The target, a bacterial plasmid maintenance system killer protein: MKIRNVIHKGLRRFIEEDDASGLQSAFVPKLRRIISFLQDMEQEEELRTVPSWKAHQLTGDRKGTWSLFVTKNWRLTFRIDRTEIEIIDLDYEDYH

The starting design, a 92-residue minibinder: SMSKKQIRQRIRQVKADTPKTGALFRRKQRKLRKQIVAAKAEIEADGHMSPKQKARLDHLQDMLEEYIGLGVESKAMGKAEVAALKVELAAL

This is the structural model for those sequences.
Amino acid sequence: MKIRNVIHKGLRRFIEEDDASGLQSAFVPKLRRIISFLQDMEQEEELRTVPSWKAHQLTGDRKGTWSLFVTKNWRLTFRIDRTEIEIIDLDYEDYH
Amino acid sequence: SMSKKQIRQRIRQVKADTPKTGALFRRKQRKLRKQIVAAKAEIEADGHMSPKQKARLDHLQDMLEEYIGLGVESKAMGKAEVAALKVELAAL
């Protein structure tokens, strides 16, 4: 899927410029694999095919937002525009 | 806890879903292999490998290894879940 926009500045530089300086180097290989998967993904259901990502949709005020496990402290979050088939508001969040 | 009927339903669902996940990763592997062939052909035509070409080829090969591993893991996890559910069913 096309990634329309990226909220986290360090992740945006990584995706757009291949510049990982805004990310923790230990997690760059995992982030690269997840981002490549998202870019290749055709259907939303594919997110659940990688058990270690613990893919799920959030509830409440963030209903419809996907969350993927990166580390115990970090998540990738995003929404999917089902009309344009694009990833929107891709973010890399501190979990707490 | 699940009833016998619910356990049998879950076994059927896992058996139906596991081949679909396997086919997905095989399709992703085929796409990556084509991209690797194309990347290698570009390098051969240039007569040398630039740092950018090396980084892309390494990334594509890492992705291929990842999808191979996920395909193997998905099959193993499906088998393990069916086996565990059959043990549960036999105990009821």
């Amino acid at each position: 899927m096309k990634i329309r926009n990226v909220i986290h500045k360090g992740l945006r530089r990584f995706i757009e410029e291949d510049d990982a300086s805004g990310l923790q180097s230990a997690f760059v290989p995992k982030l690269r694999r997840i981002i490549s998967f998202l870019q290749d993904m055709e259907q939303e259901e594919e997110l659940r095919t990688v058990p270690s990502w613990k893919a799920h949709q959030l509830t409440g005020d963030r209903k419809g937002t996907w969350s993927l496990f990166v580390t115990k402290n970090w998540r990738l979050t995003f929404r999917i525009d089902r009309t344009e088939i694009e990833i929107i508001d891709l973010d890399y969040e501190d979990y707490h | 806890s699940m009833s016998k009927k619910q356990i049998r339903q879950r076994i059927r669902q896992v058996k139906a879903d596991t081949p679909k996940t396997g086919a997905l990763f095989r399709r992703k592997q085929r796409k990556l292999r084509k991209q690797i062939v194309a990347a290698k052909a570009e390098i051969e035509a240039d007569g040398h490998m630039s740092p950018k070409q090396k980084a892309r080829l390494d990334h594509l090969q890492d992705m291929l290894e990842e999808y191979i591993g996920l395909g193997v893991e998905s099959k193993a996890m499906g088998k393990a879940e069916v086996a565990a559910l059959k043990v549960e069913l036999a105990a009821l």

The site was a mostly helical patch of the target, with basic R32 and R33, acidic D40 and E46, and nonpolar surface from F37, T49, V50 and P51. The binder's first helix lay against target F37, D40, E46 and T49, while its second ran past target R32, R33, S36 and F37 to V50 and P51. All structures and binding outcomes here were computed, and none was measured. Each mutant was compared with the parent sequence, meaning the best design up to that point.

The first mutation was L to F at position 24, in the binder's first helix, where leucine rested against target E46 and T49. The predicted verdict was a greatly impaired binder. No reliable bound arrangement emerged, so there were no new contacts to inspect, but the rigid ring may have been too bulky for the space.

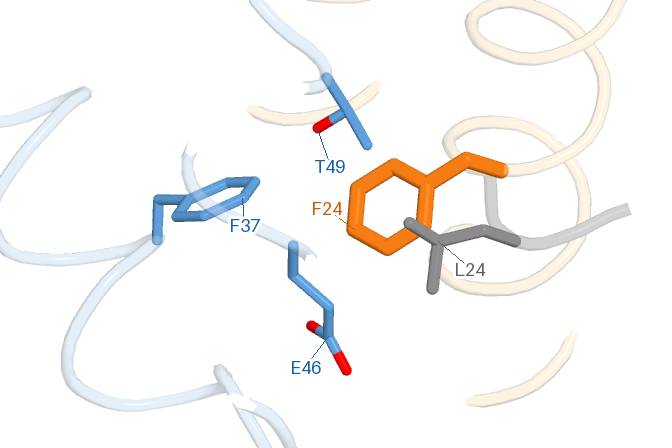
L to F at position 24, with the old side chain in gray, the new one in orange, and target F37, E46 and T49 in blue. Here and below, any dashes link polar atoms that lie close in one sampled model; some don't hold up in repeat predictions, and the text doesn't count them.

In the second helix, Y to W at position 67 replaced a ring that leaned on target F37. The binder's modelled hold on the target loosened sharply. The mutant could not be placed with confidence, perhaps because tryptophan's double ring did not fit where a single ring had.

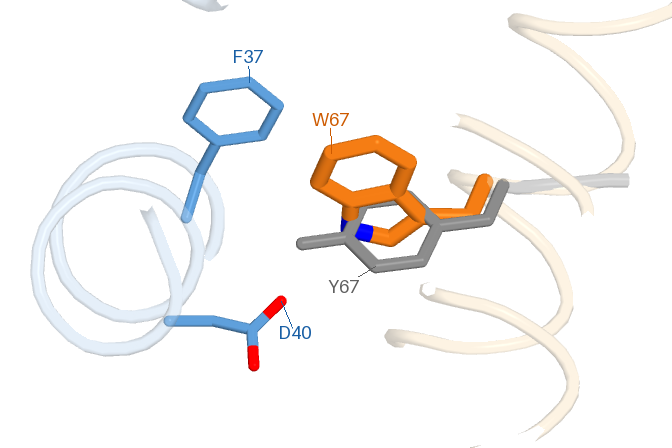
Y to W at position 67, overlaid on the parent's pose beside target F37 and D40.

T to I at position 21 altered a first-helix residue that touched target T49. The calculation returned much better binding, and this mutant became the parent sequence. Binder I21 met the same target residue. Isoleucine is branched like threonine but larger and without the hydroxyl, so it plausibly offered a better nonpolar surface to the methyl group of target T49.

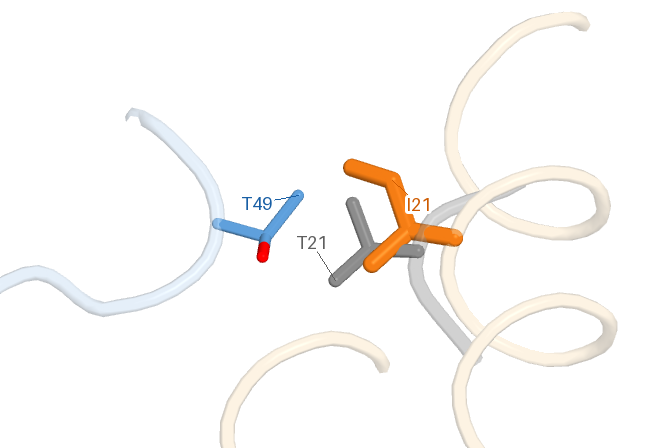
T to I at position 21, next to target T49.

Next came F to L at position 25, whose ring lay against target F37 and T49 in the new parent sequence. Predicted affinity fell steeply. The complex had no dependable geometry, suggesting that a smaller, branched hydrophobic group could not stand in for the broad, flat ring.

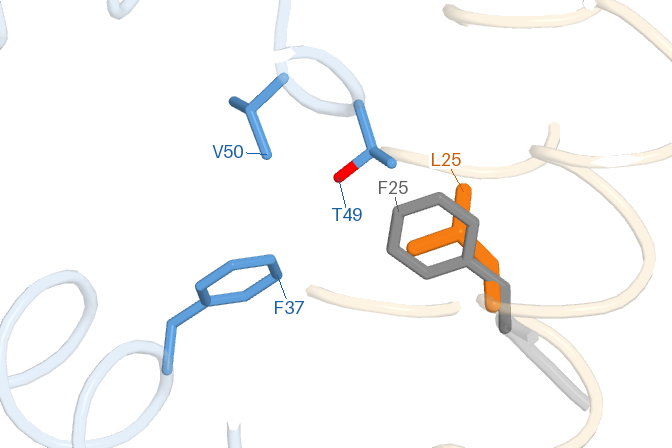
F to L at position 25, with target F37, T49 and V50.

Y to E at position 67 exchanged the tyrosine on target F37 for an acid. The binder bearing it was predicted to underperform the parent sequence by a wide margin. Its placement was uncertain, but a charged carboxylate would probably be a poor partner for that nonpolar ring.

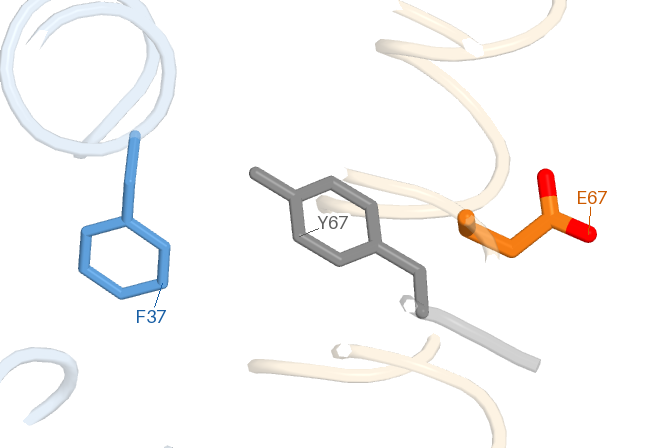
Y to E at position 67, beside target F37.

K to H at position 28 changed a first-helix lysine that lay along target F37 and formed salt bridges with target D40 and E46. In the model, this strongly disfavored complex formation. The binder took a different pose, in which its H28 had no consistent partner. Histidine, shorter and mostly uncharged, likely could not replace lysine's links to the acids.

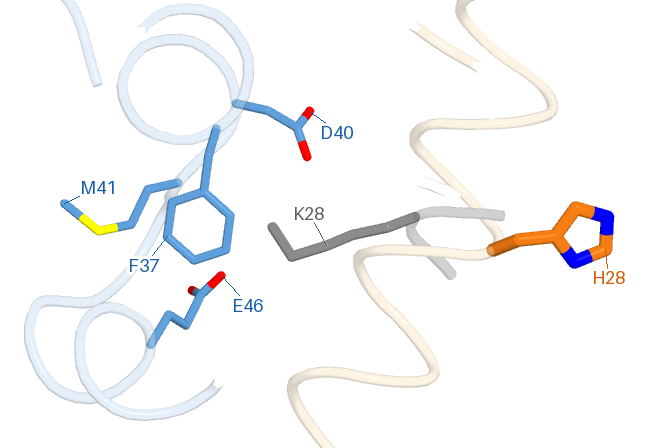
K to H at position 28, with target F37, D40, M41 and E46.

L to T at position 24 replaced the leucine that now touched only target E46. The computed verdict was a far poorer binder. No trustworthy pose was found. Threonine is shorter, more polar and less suited to helices than leucine, and any of these could have mattered.

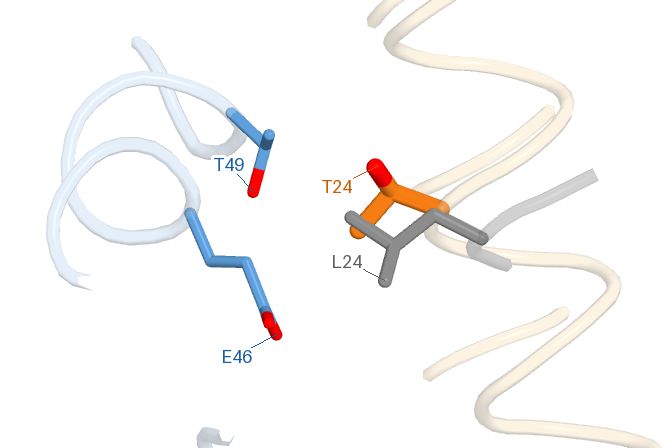
L to T at position 24, near target E46 and T49.

K to W at position 28 put an aromatic group in place of the lysine spanning target F37, D40 and E46. The predicted grip became much weaker. The model could not settle on a complex, possibly because tryptophan added bulk while removing the charge that complemented the acids.

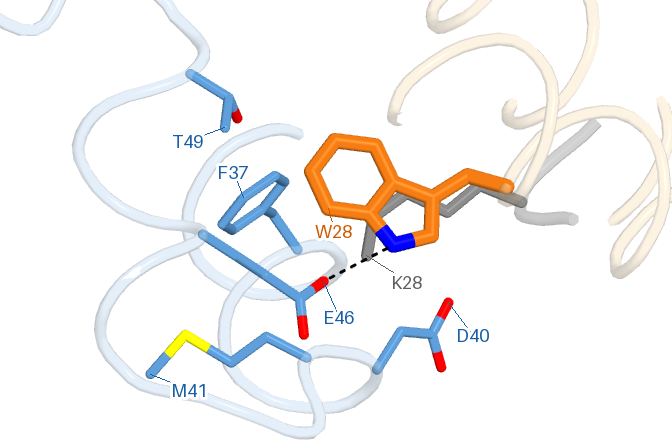
K to W at position 28, among target F37, D40, M41, E46 and T49.

L to H at position 24 swapped the leucine against target E46 for a polar ring. The model reported severely impaired binding and gave no convincing pose. Taken with phenylalanine and threonine, this suggested that the spot suited leucine's particular size and aliphatic shape.

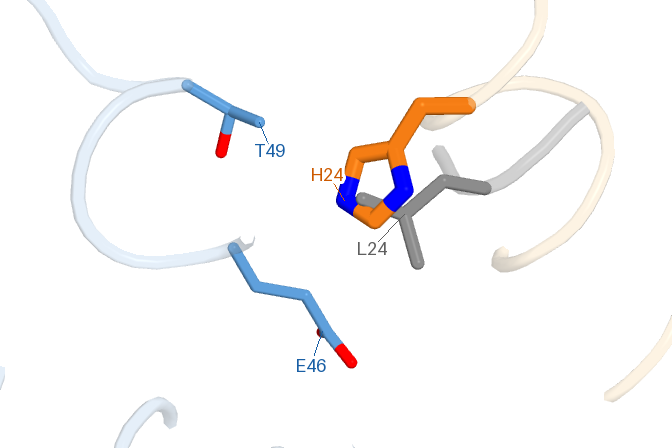
L to H at position 24, with target E46 and T49.

F to M at position 25 exchanged the ring on target F37 and T49 for a flexible chain. Relative to the parent sequence, computed affinity was greatly lowered. Methionine only grazed target F37, T49 and V50, and binder M63 lost its contact with target R33. The ring may therefore have helped seat both helices.

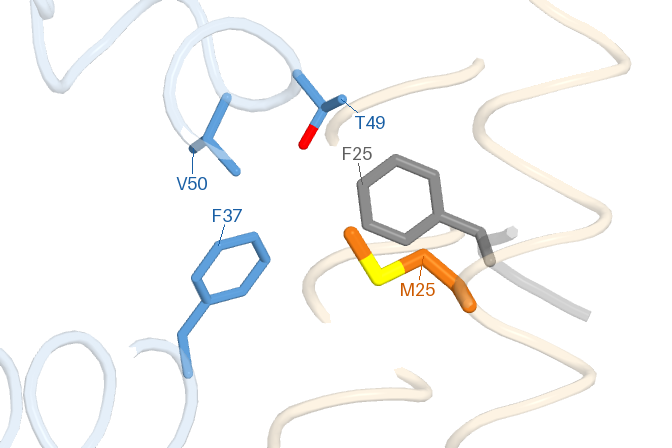
F to M at position 25, facing target F37, T49 and V50.

K to R at position 28 kept the charge of the lysine that met target F37, D40 and E46. This binder underperformed the parent sequence in the prediction. Arginine retained the salt bridge to target E46, rested on target D40 and hydrogen-bonded to its backbone. Binder Y67 gained a hydrogen bond to target D40 and binder L70 reached target F37, but binder K31 lost its salt bridge to target D40. The gains apparently did not repay that loss and the loss of lysine's own fit.

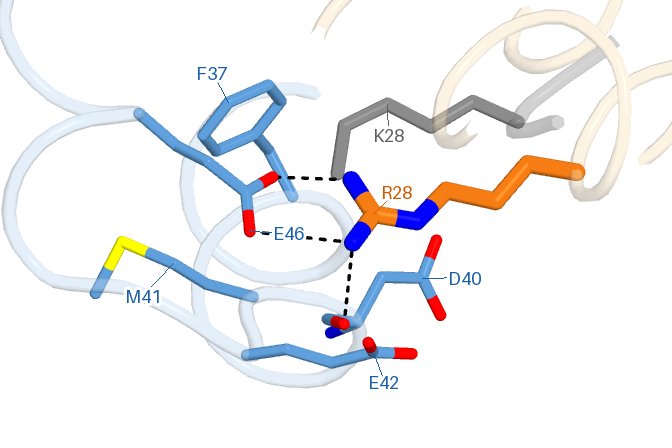
K to R at position 28, with target F37, D40, M41, E42 and E46.

E to V at position 66 replaced a second-helix glutamate that formed a salt bridge with target R33. The mutation was expected to disfavor complex formation heavily. Valine scarcely reached target R33 and S36, binder K28 came off target F37, and binder H59 lost its hydrogen bond to target S36. Valine was probably too short to offer anything in exchange for the charge pair.

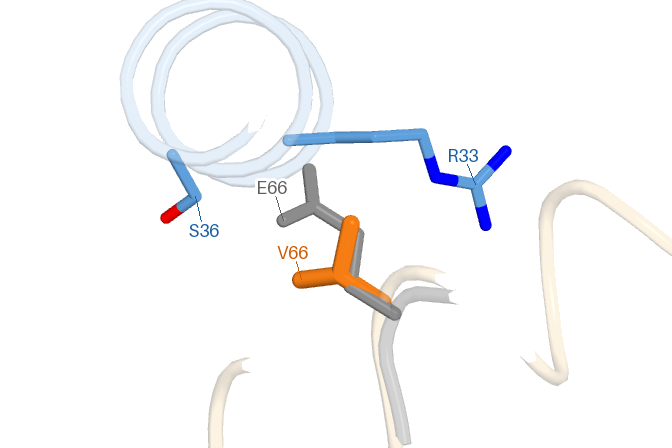
E to V at position 66 near target R33 and S36, with the parent overlaid on the mutant's pose.

E to Y at position 66 replaced the same partner of target R33 with an aromatic residue. The predicted verdict was an improved binder, and it became the parent sequence, with I21 retained. Tyrosine lay against target R33, which now formed a salt bridge with binder D62. Target D40 gained a hydrogen bond from binder Y67 and lost its salt bridges to binder K28 and K31. Aromatic rings pack well against arginine, so the benefit may have come from giving target R33 both a ring and an acid.

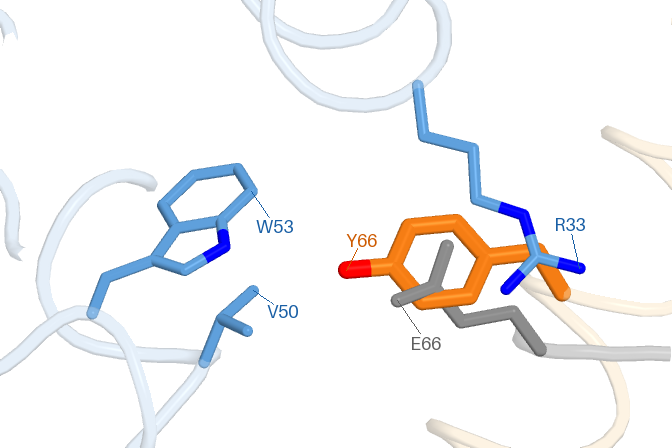
E to Y at position 66, with target R33, V50 and W53.

Farther along the second helix, M to L at position 77 changed the residue resting on target P51. The modelled hold was essentially unchanged, and the parent sequence kept methionine. Leucine only brushed the proline, which suggested that this contact contributed little.

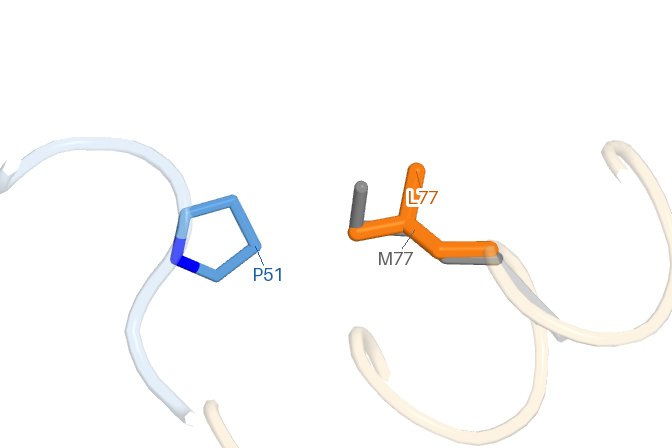
M to L at position 77, beside target P51.

F to S at position 25 put a small polar residue in place of the ring, which in this parent sequence touched target T49. The calculation gave much weaker binding. Serine made no lasting contact, the pose shifted, and binder Y67 and L70 lost their links to target D40 and V50, respectively. Again, the ring seemed to support the interface beyond its own neighbors.

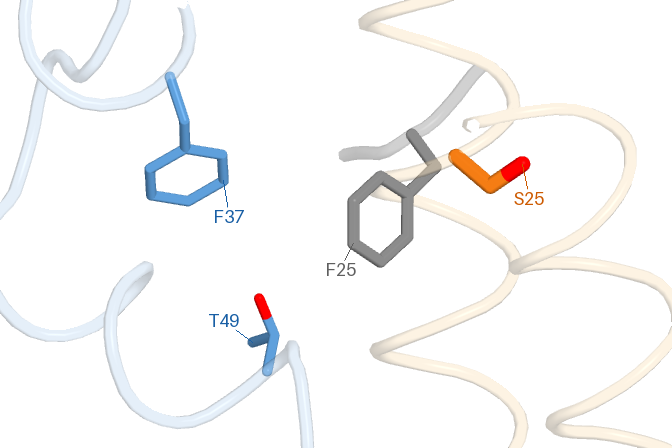
F to S at position 25, with target F37 and T49.

K to A at position 28 trimmed the lysine that still lay on target F37 and paired with target E46. Predicted affinity dropped far below that of the parent sequence. Alanine found no stable partner, the binder moved, and its Y67 lost the hydrogen bond to target D40. A methyl group presumably could not span the gap.

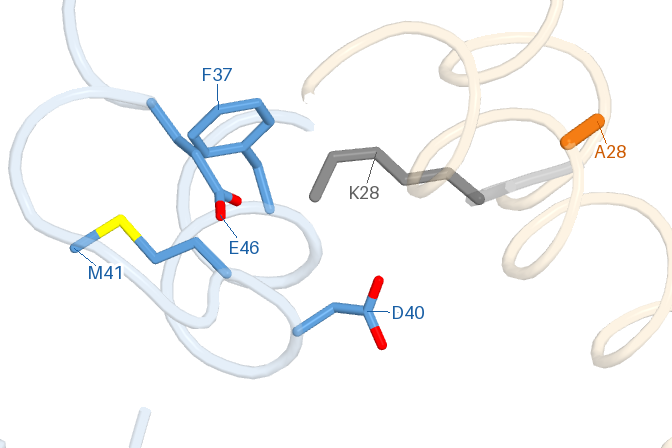
K to A at position 28, near target F37, D40, M41 and E46.

K to Y at position 28 replaced that same lysine, between target F37 and E46, with a hydroxyl-bearing ring. This binder was predicted to fall short of the parent sequence. Tyrosine contacted target F37, D40 and M41 and hydrogen-bonded to target E46. Binder R27 also gained a salt bridge to target E46, and binder Y67 settled against target D40. These added contacts did not explain the decline, though a neutral hydroxyl may have been an incomplete substitute for lysine's charge.

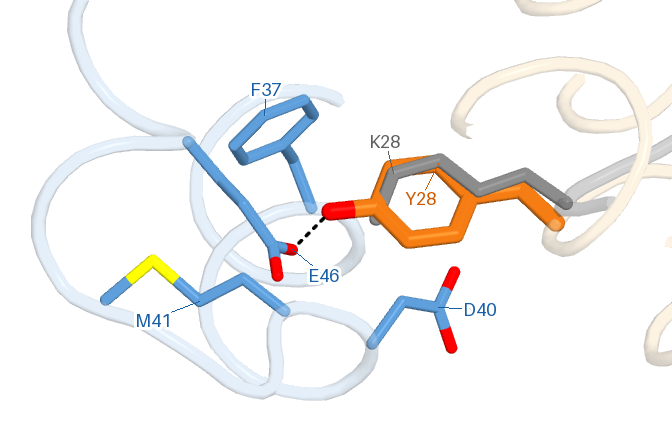
K to Y at position 28, with target F37, D40, M41 and E46.

L to P at position 70 changed a second-helix leucine that sat against target V50. By the model's estimate, this strongly disfavored complex formation. No credible pose emerged. Proline lacks the backbone hydrogen that a helix uses for bonding, so it probably distorted the helix as well as removing a nonpolar contact.

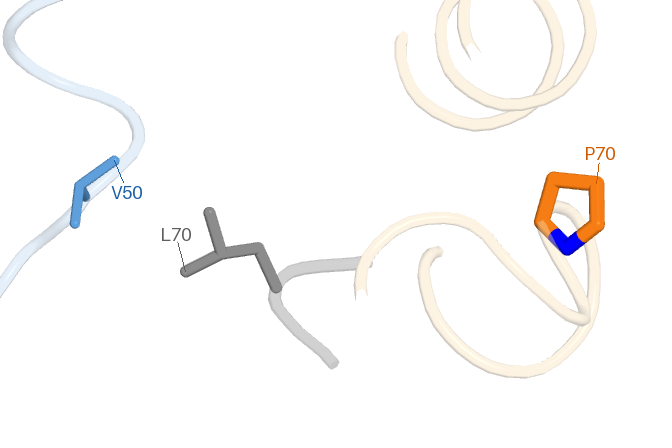
L to P at position 70, overlaid on the parent's pose beside target V50.

The best design overall carried T to I at position 21 and E to Y at position 66. It was predicted to bind far better than the starting design, with a confidently modelled interface.

Its sequence: SMSKKQIRQRIRQVKADTPKIGALFRRKQRKLRKQIVAAKAEIEADGHMSPKQKARLDHLQDMLEYYIGLGVESKAMGKAEVAALKVELAAL

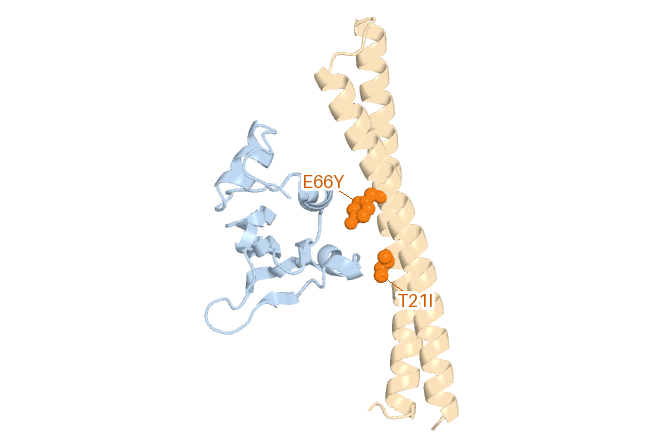
The final complex, with the target in pale blue, the binder in pale orange, and the mutated side chains I21 and Y66 as orange spheres.

On the binder's first helix, the predictions favored nonpolar side chains of particular shapes: isoleucine at 21 and phenylalanine at 25 against target T49, and leucine at 24 against target E46. Position 28 did best with lysine, whose chain lay on target F37 while its charge met target E46. Arginine and tyrosine, which kept a polar link to that acid, cost less than the other replacements.

On the second helix, they favored tyrosine at 66 against target R33, with binder D62 supplying the salt bridge, tyrosine at 67 against target F37 and D40, and leucine at 70 on target V50. Binder H59 and M63 covered target R32, R33 and S36 but were never varied, while position 77 accepted either methionine or leucine. The predictions argued against rings or threonine at 24, losing the ring at 25, replacing lysine at 28, valine at 66, an acid or a larger ring at 67, and proline within the helix at 70.